# Reviewing a nanobody against the MSP domain of yeast SCS2

A helical aspartate, ringed by serines from the nanobody, is the most distinctive residue of this site. The target is the MSP domain of SCS2, a vesicle-associated membrane protein-associated protein from Saccharomyces cerevisiae. Every structure and binding outcome here is a computed prediction, and none comes from an experiment.

Target sequence: AVEISPDVLVYKSPLTEQSTEYASISNNSDQTIAFKVKTTAPKFYCVRPNAAVVAPGETIQVQVIFLGLTEEPAADFKCRDKFLVITLPSPYDLNGKAVADVWSDLEAEFKQQAISKKIKVKYL

Starting nanobody: QVQLVESGGGLVQAGGSLRLSCAASGRTSSIGPMAWFRRAPGKEREFVAAISRSGGSTYYTDSVKGRFTISRDHAKNTVSLQMNSLRPEDTAVYYCAARDTRYSSSIRFQSWGQGTRVTVSA

Computed backbone of the complex, before any changes:
């Protein structure tokens, strides 16, 4: 099985400074997978890596770098930023090509085996 | 059902070239990726090359990269394998395979041809 965590990324004050949180993708299957990370708020985050392969039995950490706001939000502000992690089987040697270059073809081939998870963002 | 028929095999000297072709018939609208595999004498069938449904992505096993080119013609429902700089170790029966997008619960290829023999002499 493919496991994606956490359900919520939490960024603590001061929200005007850059900080890094992590998502984890664990490939507990016997098949190499590829993943891609999408976000509703690309201007506020840098995701590293935002796409890669994960070998059977391996876990990859994805850095989700919050770039910082120009000013602190009100204390009751509810962050609506979200990330979507999508995984697909990747049964071919990519021959040095990036996942991004083959993603649409992998998606067309393996749509019914895709696993996705929405990750929410919370400010503290 | 999809039927696959390979052609183009034969005897060739090392360093030579052959072009294999695979014609698909039957329920061809459900064909996704297509691939070539090969079985050398006394060995298990091994992956050679694959091409996406769109034709935009191609994949090769390391031993053929740079020498073999897979391509497809959607109008004719064919996939081809251009084999250049052939070596005696390329001697095998070559099989065409197709993945049916309706049976996408498996990463395996569902349709297979009967194979075409390629012999590369020293």
């Amino acid at each position: 099985a493919v496991e994606i965590s956490p359900d919520v990324l939490v960024y603590k004050s001061p929200l005007t400074e850059q900080s890094t949180e992590y998502a984890s993708i664990s490939n507990n299957s016997d098949q190499t997978i590829a993943f891609k990370v999408k976000t509703t708020a690309p201007k506020f985050y840098c995701v590293r890596p935002n796409a890669a392969v994960v070998a059977p039995g391996e876990t990859i950490q994805v850095q989700v770098i919050f770039l910082g706001l120009t000013e602190e939000p009100a204390a009751d502000f509810k962050c609506r930023d979200k990330f979507l992690v999508i995984t697909l089987p990747s049964p071919y040697d990519l021959n040095g090509k990036a996942v991004a270059d083959v993603w649409s073809d992998l998606e067309a081939e393996f749509k019914q085996q895709a696993i996705s998870k929405k990750i929410k963002v919370k400010y503290l | 059902q999809v039927q696959l028929v390979e052609s183009g095999g034969g005897l060739v000297q090392a360093g030579g070239s052959l072009r294999l072709s695979c014609a698909a018939s039957g329920r061809t609208s459900s064909i996704g990726p297509m691939a070539w595999f090969r079985r050398a004498p006394g060995k298990e069938r091994e992956f050679v090359a694959a091409i996406s449904r769109s034709g935009g992505s191609t994949y090769y096993t390391d031993s053929v990269k740079g020498r073999f080119t897979i391509s497809r013609d959607h109008a004719k429902n064919t996939v081809s394998l251009q084999m250049n700089s052939l070596r005696p170790e390329d001697t095998a029966v070559y099989y065409c395979a197709a993945r049916d997008t309706r049976y996408s619960s498996s990463i395996r290829f569902q349709s297979w041809g009967q194979g075409t023999r390629v012999t590369v002499s020293a």

Numbering runs sequentially along each chain, not by an antibody scheme. The aspartate is target Asp105, hydrogen-bonded to Ser52, Ser54 and Ser57 of the binder's CDR2. Binder Phe47, Ala50 and Tyr59 surround target Tyr92. In CDR3, Arg99 forms a salt bridge with target Glu109. Each step makes one substitution in the incumbent, the best design so far.

## Step 1: S105N

Binder Ser105, in CDR3, only grazes target Gln113. With asparagine, predicted affinity holds about level, and the starting design stays. Asn105 rests against Gln113 and bonds to it through its backbone, but binder Ser104 loses its equivalent bond. Nonpolar contacts also shift, so gains and losses may cancel.

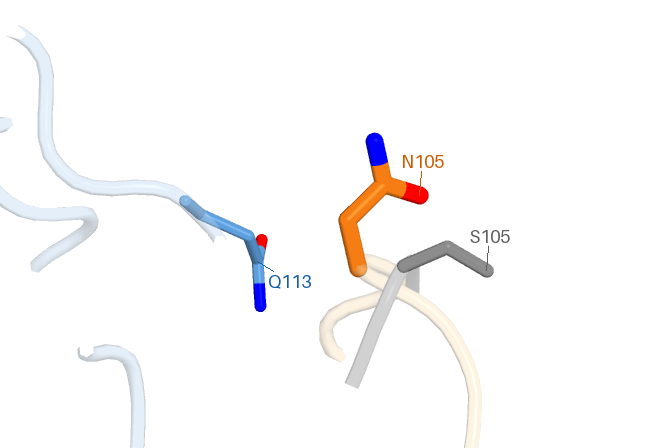
S105N beside target Gln113, with the old side chain gray, the new one orange and target residues blue. The close-ups each come from a single predicted structure, whose polar contacts are dashed; the text goes by what most predictions agree on, which may be fewer bonds.

## Step 2: I107P

Binder Ile107, in CDR3, lies against target Gln31, Pro89 and Phe110. Proline makes the modelled interaction far weaker and is dropped. No reliable binding arrangement emerges. Proline probably covers less of this largely nonpolar patch, and its ring may distort the loop.

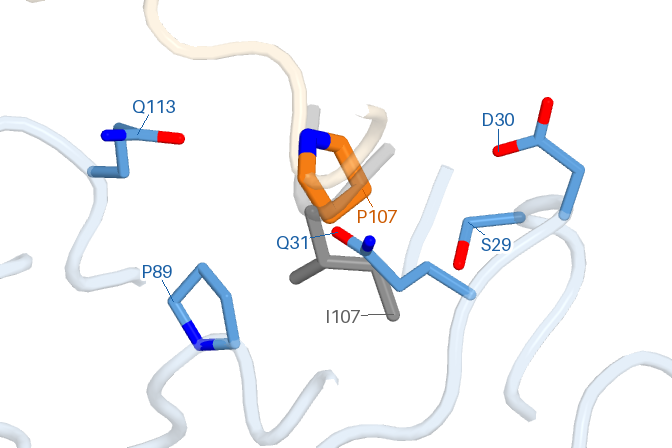
I107P, with the old binder overlaid on the new pose, near target Gln31, Pro89 and Gln113.

## Step 3: P33H

In CDR1, binder Pro33 leans on target Glu109. The modelled interface improves with histidine, and this design becomes the incumbent.

His33 hydrogen-bonds to Glu109 through both backbone and side chain, and also reaches target Tyr92. Binder Thr101 now meets Glu109, and binder Ser57 and Tyr59 meet target Val102, while binder Arg99 loses its bond to Tyr92. Proline has no backbone NH, so the likely benefit is that position 33 can now donate hydrogen bonds to the carboxylate.

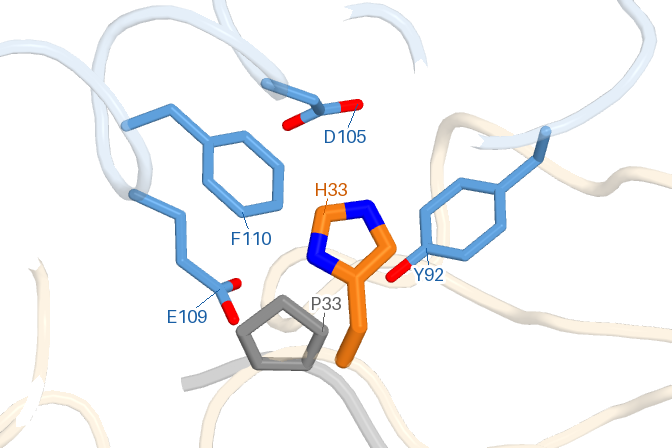
P33H among target Tyr92, Asp105, Glu109 and Phe110.

## Step 4: S105N

Asparagine again replaces binder Ser105, at the fringe of target Gln113, this time with His33 present. The modelled interaction is essentially unchanged, and serine stays. Asn105 hardly engages Gln113, which suggests a peripheral position. Elsewhere, binder Tyr60 loses its backbone bond to target Asn95.

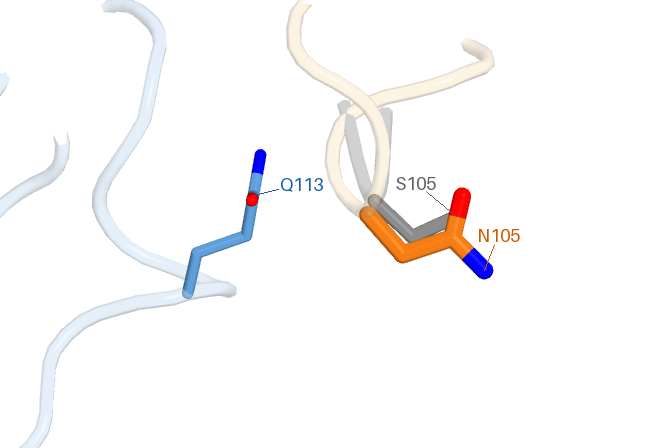
S105N next to target Gln113.

## Step 5: G56D

Binder Gly56, in CDR2, makes only marginal contact with target Asp105. Aspartate leaves predicted affinity about where it was and is not kept. It puts a negative charge near Asp105, and binder Ile107 slips off target Gln31 and Pro89. These changes look unfavorable, so the contacts do not explain the tolerance.

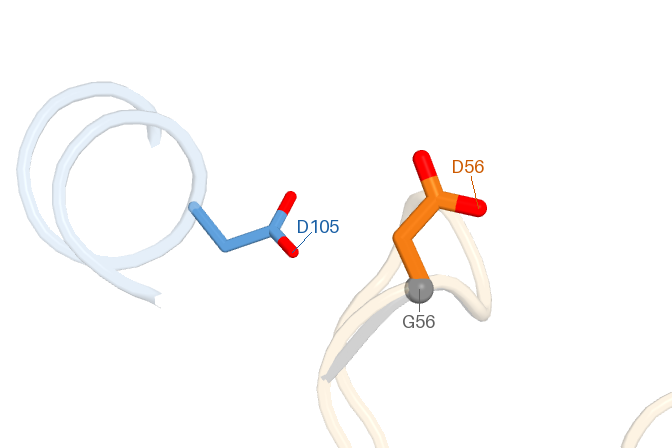
G56D beside target Asp105.

## Step 6: S104A

The binder's Ser104, in CDR3, touches target Gln112 and bonds through its backbone to Gln113. Predicted affinity falls with alanine, so the incumbent stands. Ala104 keeps only faint contact with either glutamine, and new framework contacts, including a salt bridge from binder Lys65 to target Asp93, do not compensate. The hydroxyl may help seat CDR3 against this polar loop.

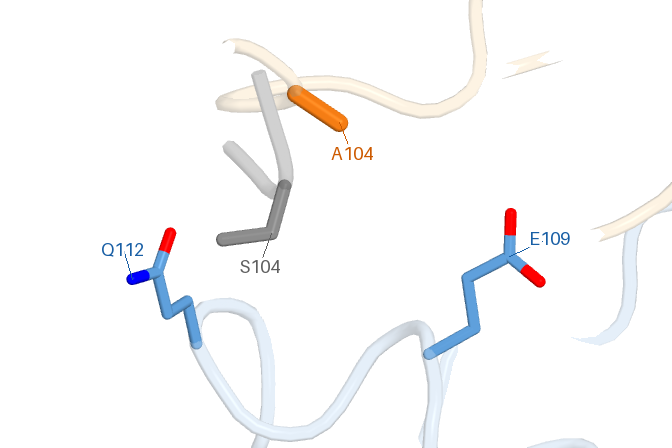
S104A with target Glu109 and Gln112.

## Step 7: A50F

At the base of CDR2, binder Ala50 sits against target Tyr92. The modelled interface deteriorates sharply with phenylalanine, which is discarded. The binder can no longer be placed with confidence. A large ring probably takes up the space that Tyr92 occupies among binder Phe47, Ala50 and Tyr59.

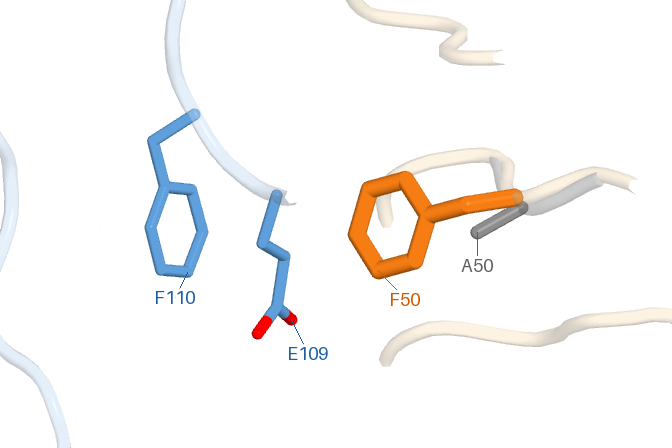
A50F, with the old binder overlaid on the new pose, near target Glu109 and Phe110.

## Step 8: S54R

Binder Ser54, in CDR2, hydrogen-bonds to target Asp105. With arginine the modelled interaction gets much weaker, and serine is retained. Arg54 nevertheless forms a salt bridge with Asp105 and hydrogen bonds to the target's Ser104, while binder Tyr59 leaves target Val102. The contacts do not account for so large a loss. Possibly a short hydroxyl fits the carboxylate in a way that a long, flexible side chain cannot.

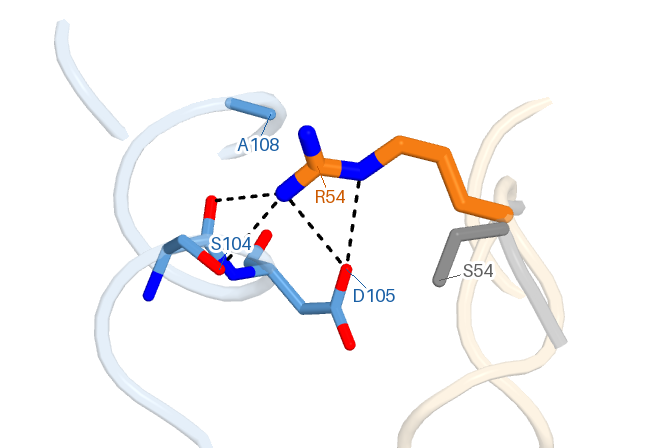
S54R against target Ser104, Asp105 and Ala108.

## Step 9: S105Q

Binder Ser105, still just brushing target Gln113, becomes glutamine. Predicted affinity scarcely moves, and the incumbent remains. The longer amide only skims target Gln112 and Gln113. As with asparagine, the position seems too near the rim to matter much.

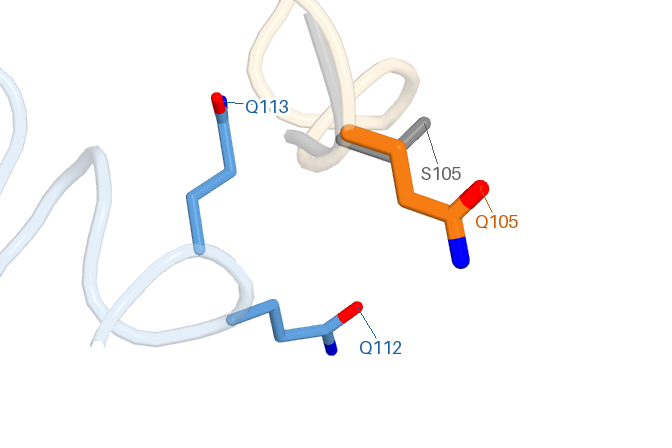
S105Q near target Gln112 and Gln113.

## Step 10: S57N

Binder Ser57, in CDR2, nestles against target Val102 and Asp105, bonding to the aspartate through both backbone and hydroxyl. Asparagine brings a steep fall in predicted affinity and is rejected. The resulting complex is too uncertain to interpret. The amide can donate hydrogen bonds, but it is probably too bulky this close to the helix.

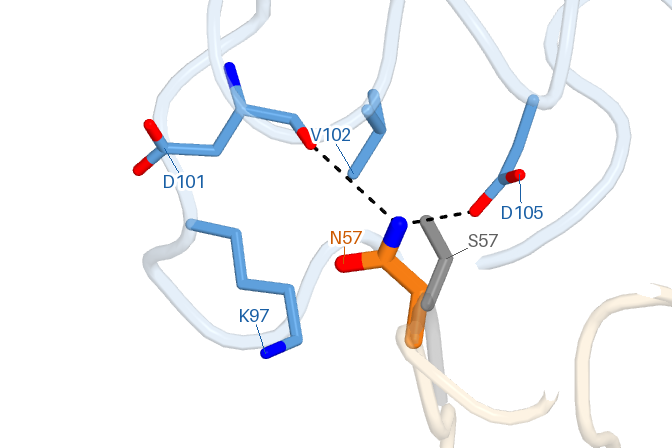
S57N among target Lys97, Asp101, Val102 and Asp105.

## Step 11: H33E

Binder His33 contacts target Tyr92 and hydrogen-bonds to Glu109. When glutamate takes its place, the modelled interface deteriorates severely, so histidine stays. No dependable pose is found. The likely cause is that a side-chain donor has become a negative charge facing Glu109.

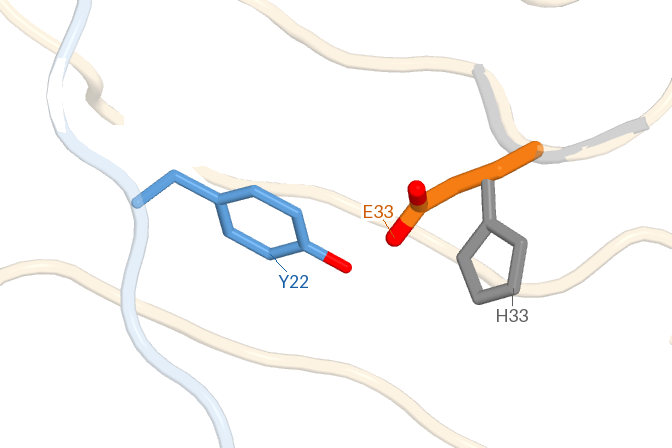
H33E, with the old binder overlaid on the new pose, near target Tyr22.

## Step 12: T58Y

Binder Thr58, in CDR2, uses its backbone to hydrogen-bond to target Lys97. Tyrosine makes no appreciable difference to the modelled interaction and is not carried forward. The same bond persists, presumably because a main-chain contact depends little on the side chain.

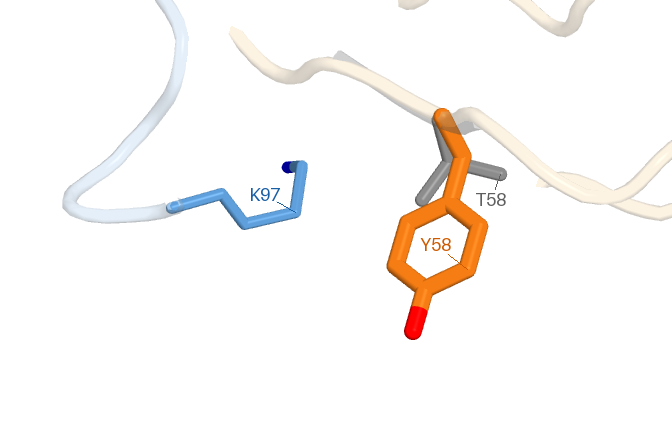
T58Y beside target Lys97.

## Step 13: S54K

Lysine replaces binder Ser54, a hydrogen-bond partner of target Asp105. Predicted affinity falls a long way, and the incumbent is unchanged. This time the binder finds no convincing placement. Together with the arginine result, this suggests that positive charge cannot stand in for serine's compact fit.

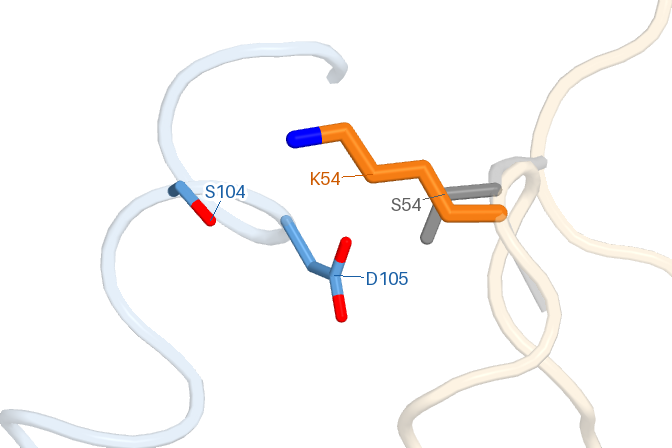
S54K near target Ser104 and Asp105.

## Step 14: S57I

Binder Ser57, which touches target Val102 and bonds to Asp105, becomes isoleucine. The modelled interaction gets far weaker, and serine again remains. The pose is unreliable. Isoleucine might suit Val102, but it lacks the hydroxyl and, like asparagine, probably crowds the helix.

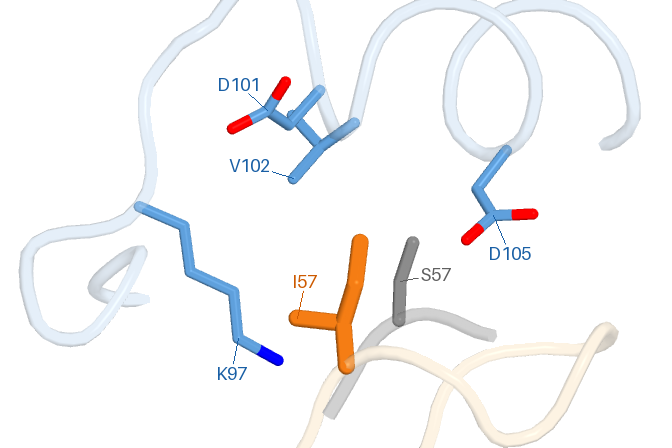
S57I among target Lys97, Asp101, Val102 and Asp105.

## Step 15: G32D

In CDR1, binder Gly32 lies just within reach of target Glu109. Aspartate causes a large deterioration in the modelled interface and is set aside. There is no trustworthy pose to inspect. Repulsion from Glu109 is plausible, as is a loop shape that needs glycine, and this step cannot separate the two.

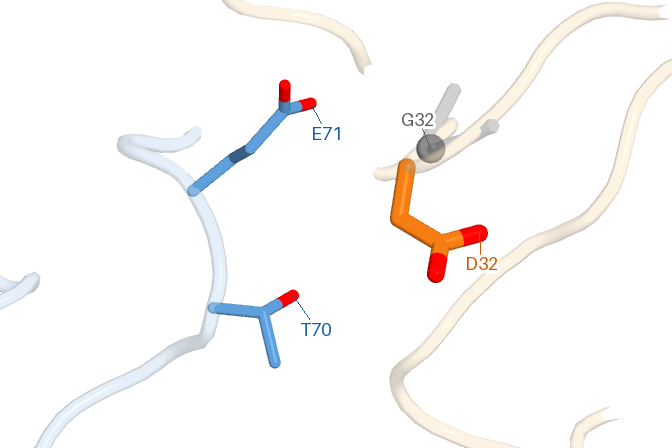
G32D, with the old binder overlaid on the new pose, near target Thr70 and Glu71.

## Step 16: G56R

Binder Gly56, on the margin of target Asp105, becomes arginine. Predicted affinity rises, and the new incumbent carries both His33 and Arg56. The arginine forms a salt bridge with Asp105 while the serines keep their bonds. Charge pairing may help, although the tolerance of aspartate here suggests that charge is not the whole explanation.

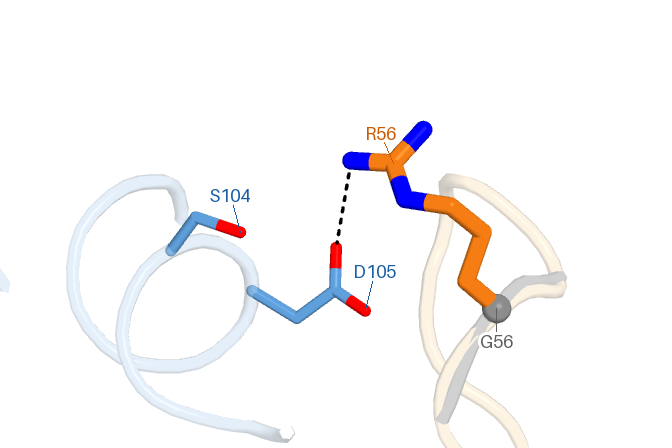
G56R with target Ser104 and Asp105.

## Step 17: R56Y

Tyrosine replaces binder Arg56, the salt-bridge partner of target Asp105. The modelled interaction stays about as strong, and arginine is kept. Tyr56 makes little contact with Asp105, and binder Ala50, Ser57 and Ile107 lose touch with target Tyr92, Val102 and Gln31, respectively. The salt bridge therefore appears dispensable. A large, non-acidic side chain may be enough, though the contacts do not show why.

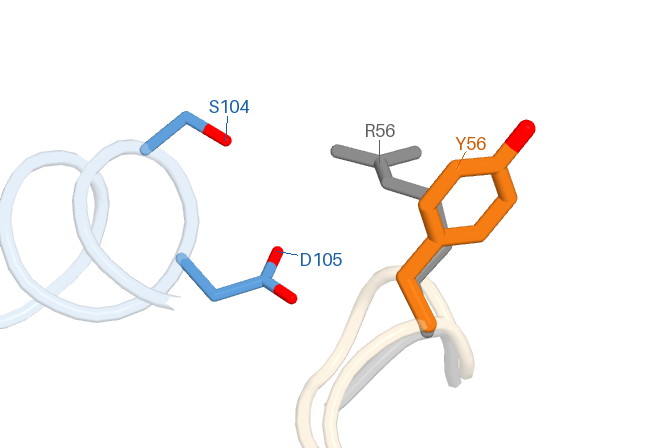
R56Y with target Ser104 and Asp105.

## Step 18: H33N

Binder His33 rests against target Tyr92 and bonds to Glu109 through backbone and side chain. With asparagine the modelled interaction gets stronger, making Asn33 with Arg56 the incumbent.

Asn33 stays against Glu109 and keeps the backbone bond, but gives up the side-chain bond and the Tyr92 contact. Binder Arg99 gains a hydrogen bond to the backbone of Glu109. Histidine's advantage over proline may thus have come mainly from its backbone NH, and a smaller neutral side chain may let Arg99 settle more closely.

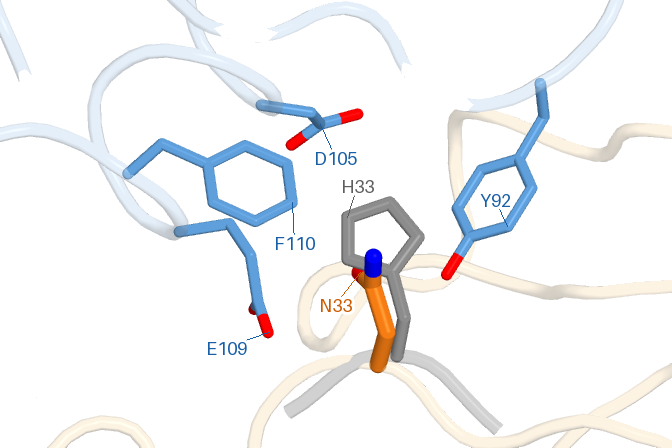
H33N among target Tyr92, Asp105, Glu109 and Phe110.

## Step 19: S52K

Binder Ser52, in CDR2, sits against target Asp105 and hydrogen-bonds to it. Predicted affinity falls sharply with lysine, which is not adopted. The binding arrangement becomes uncertain. As at position 54, a long cation probably cannot fit where the small hydroxyl does.

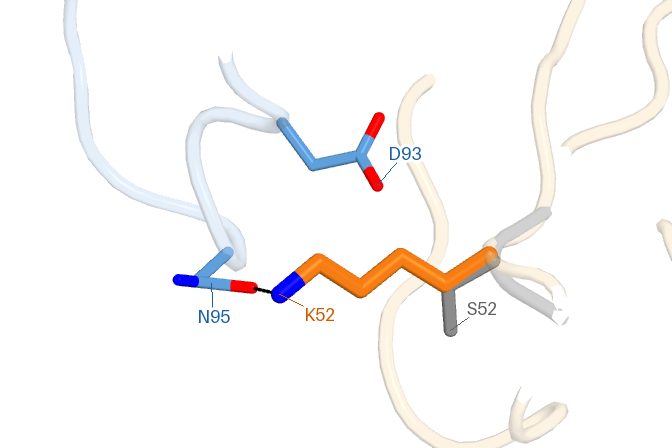
S52K, with the old binder overlaid on the new pose, near target Asp93 and Asn95.

## The design with P33N and G56R

The best design overall comes from step 18. Its predicted affinity is far above that of the starting nanobody, and its interface is modelled with confidence.

Final nanobody: QVQLVESGGGLVQAGGSLRLSCAASGRTSSIGNMAWFRRAPGKEREFVAAISRSGRSTYYTDSVKGRFTISRDHAKNTVSLQMNSLRPEDTAVYYCAARDTRYSSSIRFQSWGQGTRVTVSA

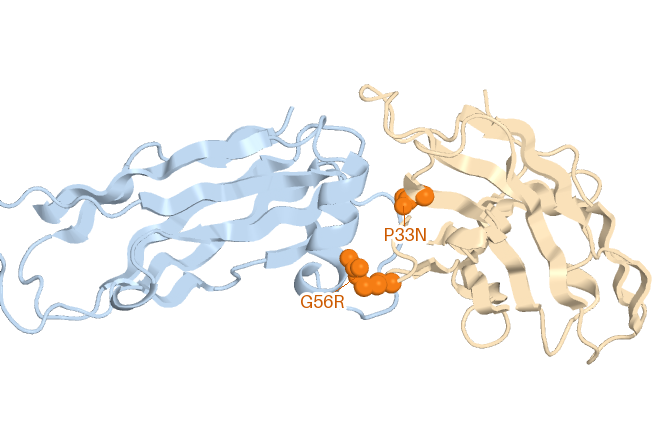
The whole final complex, with the target pale blue, the binder pale orange, and the side chains from P33N and G56R as orange spheres.

## What this target wants from a binder

Around target Asp105, the predictions favor serines at binder positions 52, 54 and 57. Every larger replacement tried there is heavily penalized, even when its charge is complementary. Bulk belongs at position 56, where arginine and tyrosine fare similarly.

At target Glu109, they favor a free backbone NH and a neutral polar side chain at binder position 33, with asparagine the best tried, alongside the salt bridge from binder Arg99. Acidic residues at positions 32 and 33 are best avoided.

Target Tyr92 appears to need a small residue at binder position 50, leaving it room among binder Phe47, Tyr59 and Phe109. In CDR3, the predictions prefer isoleucine to proline at 107, against target Pro89, Pro91 and Phe110, and serine to alanine at 104, beside target Gln113. Binder positions 58 and 105 accept the substitutions tried, but with no predicted gain.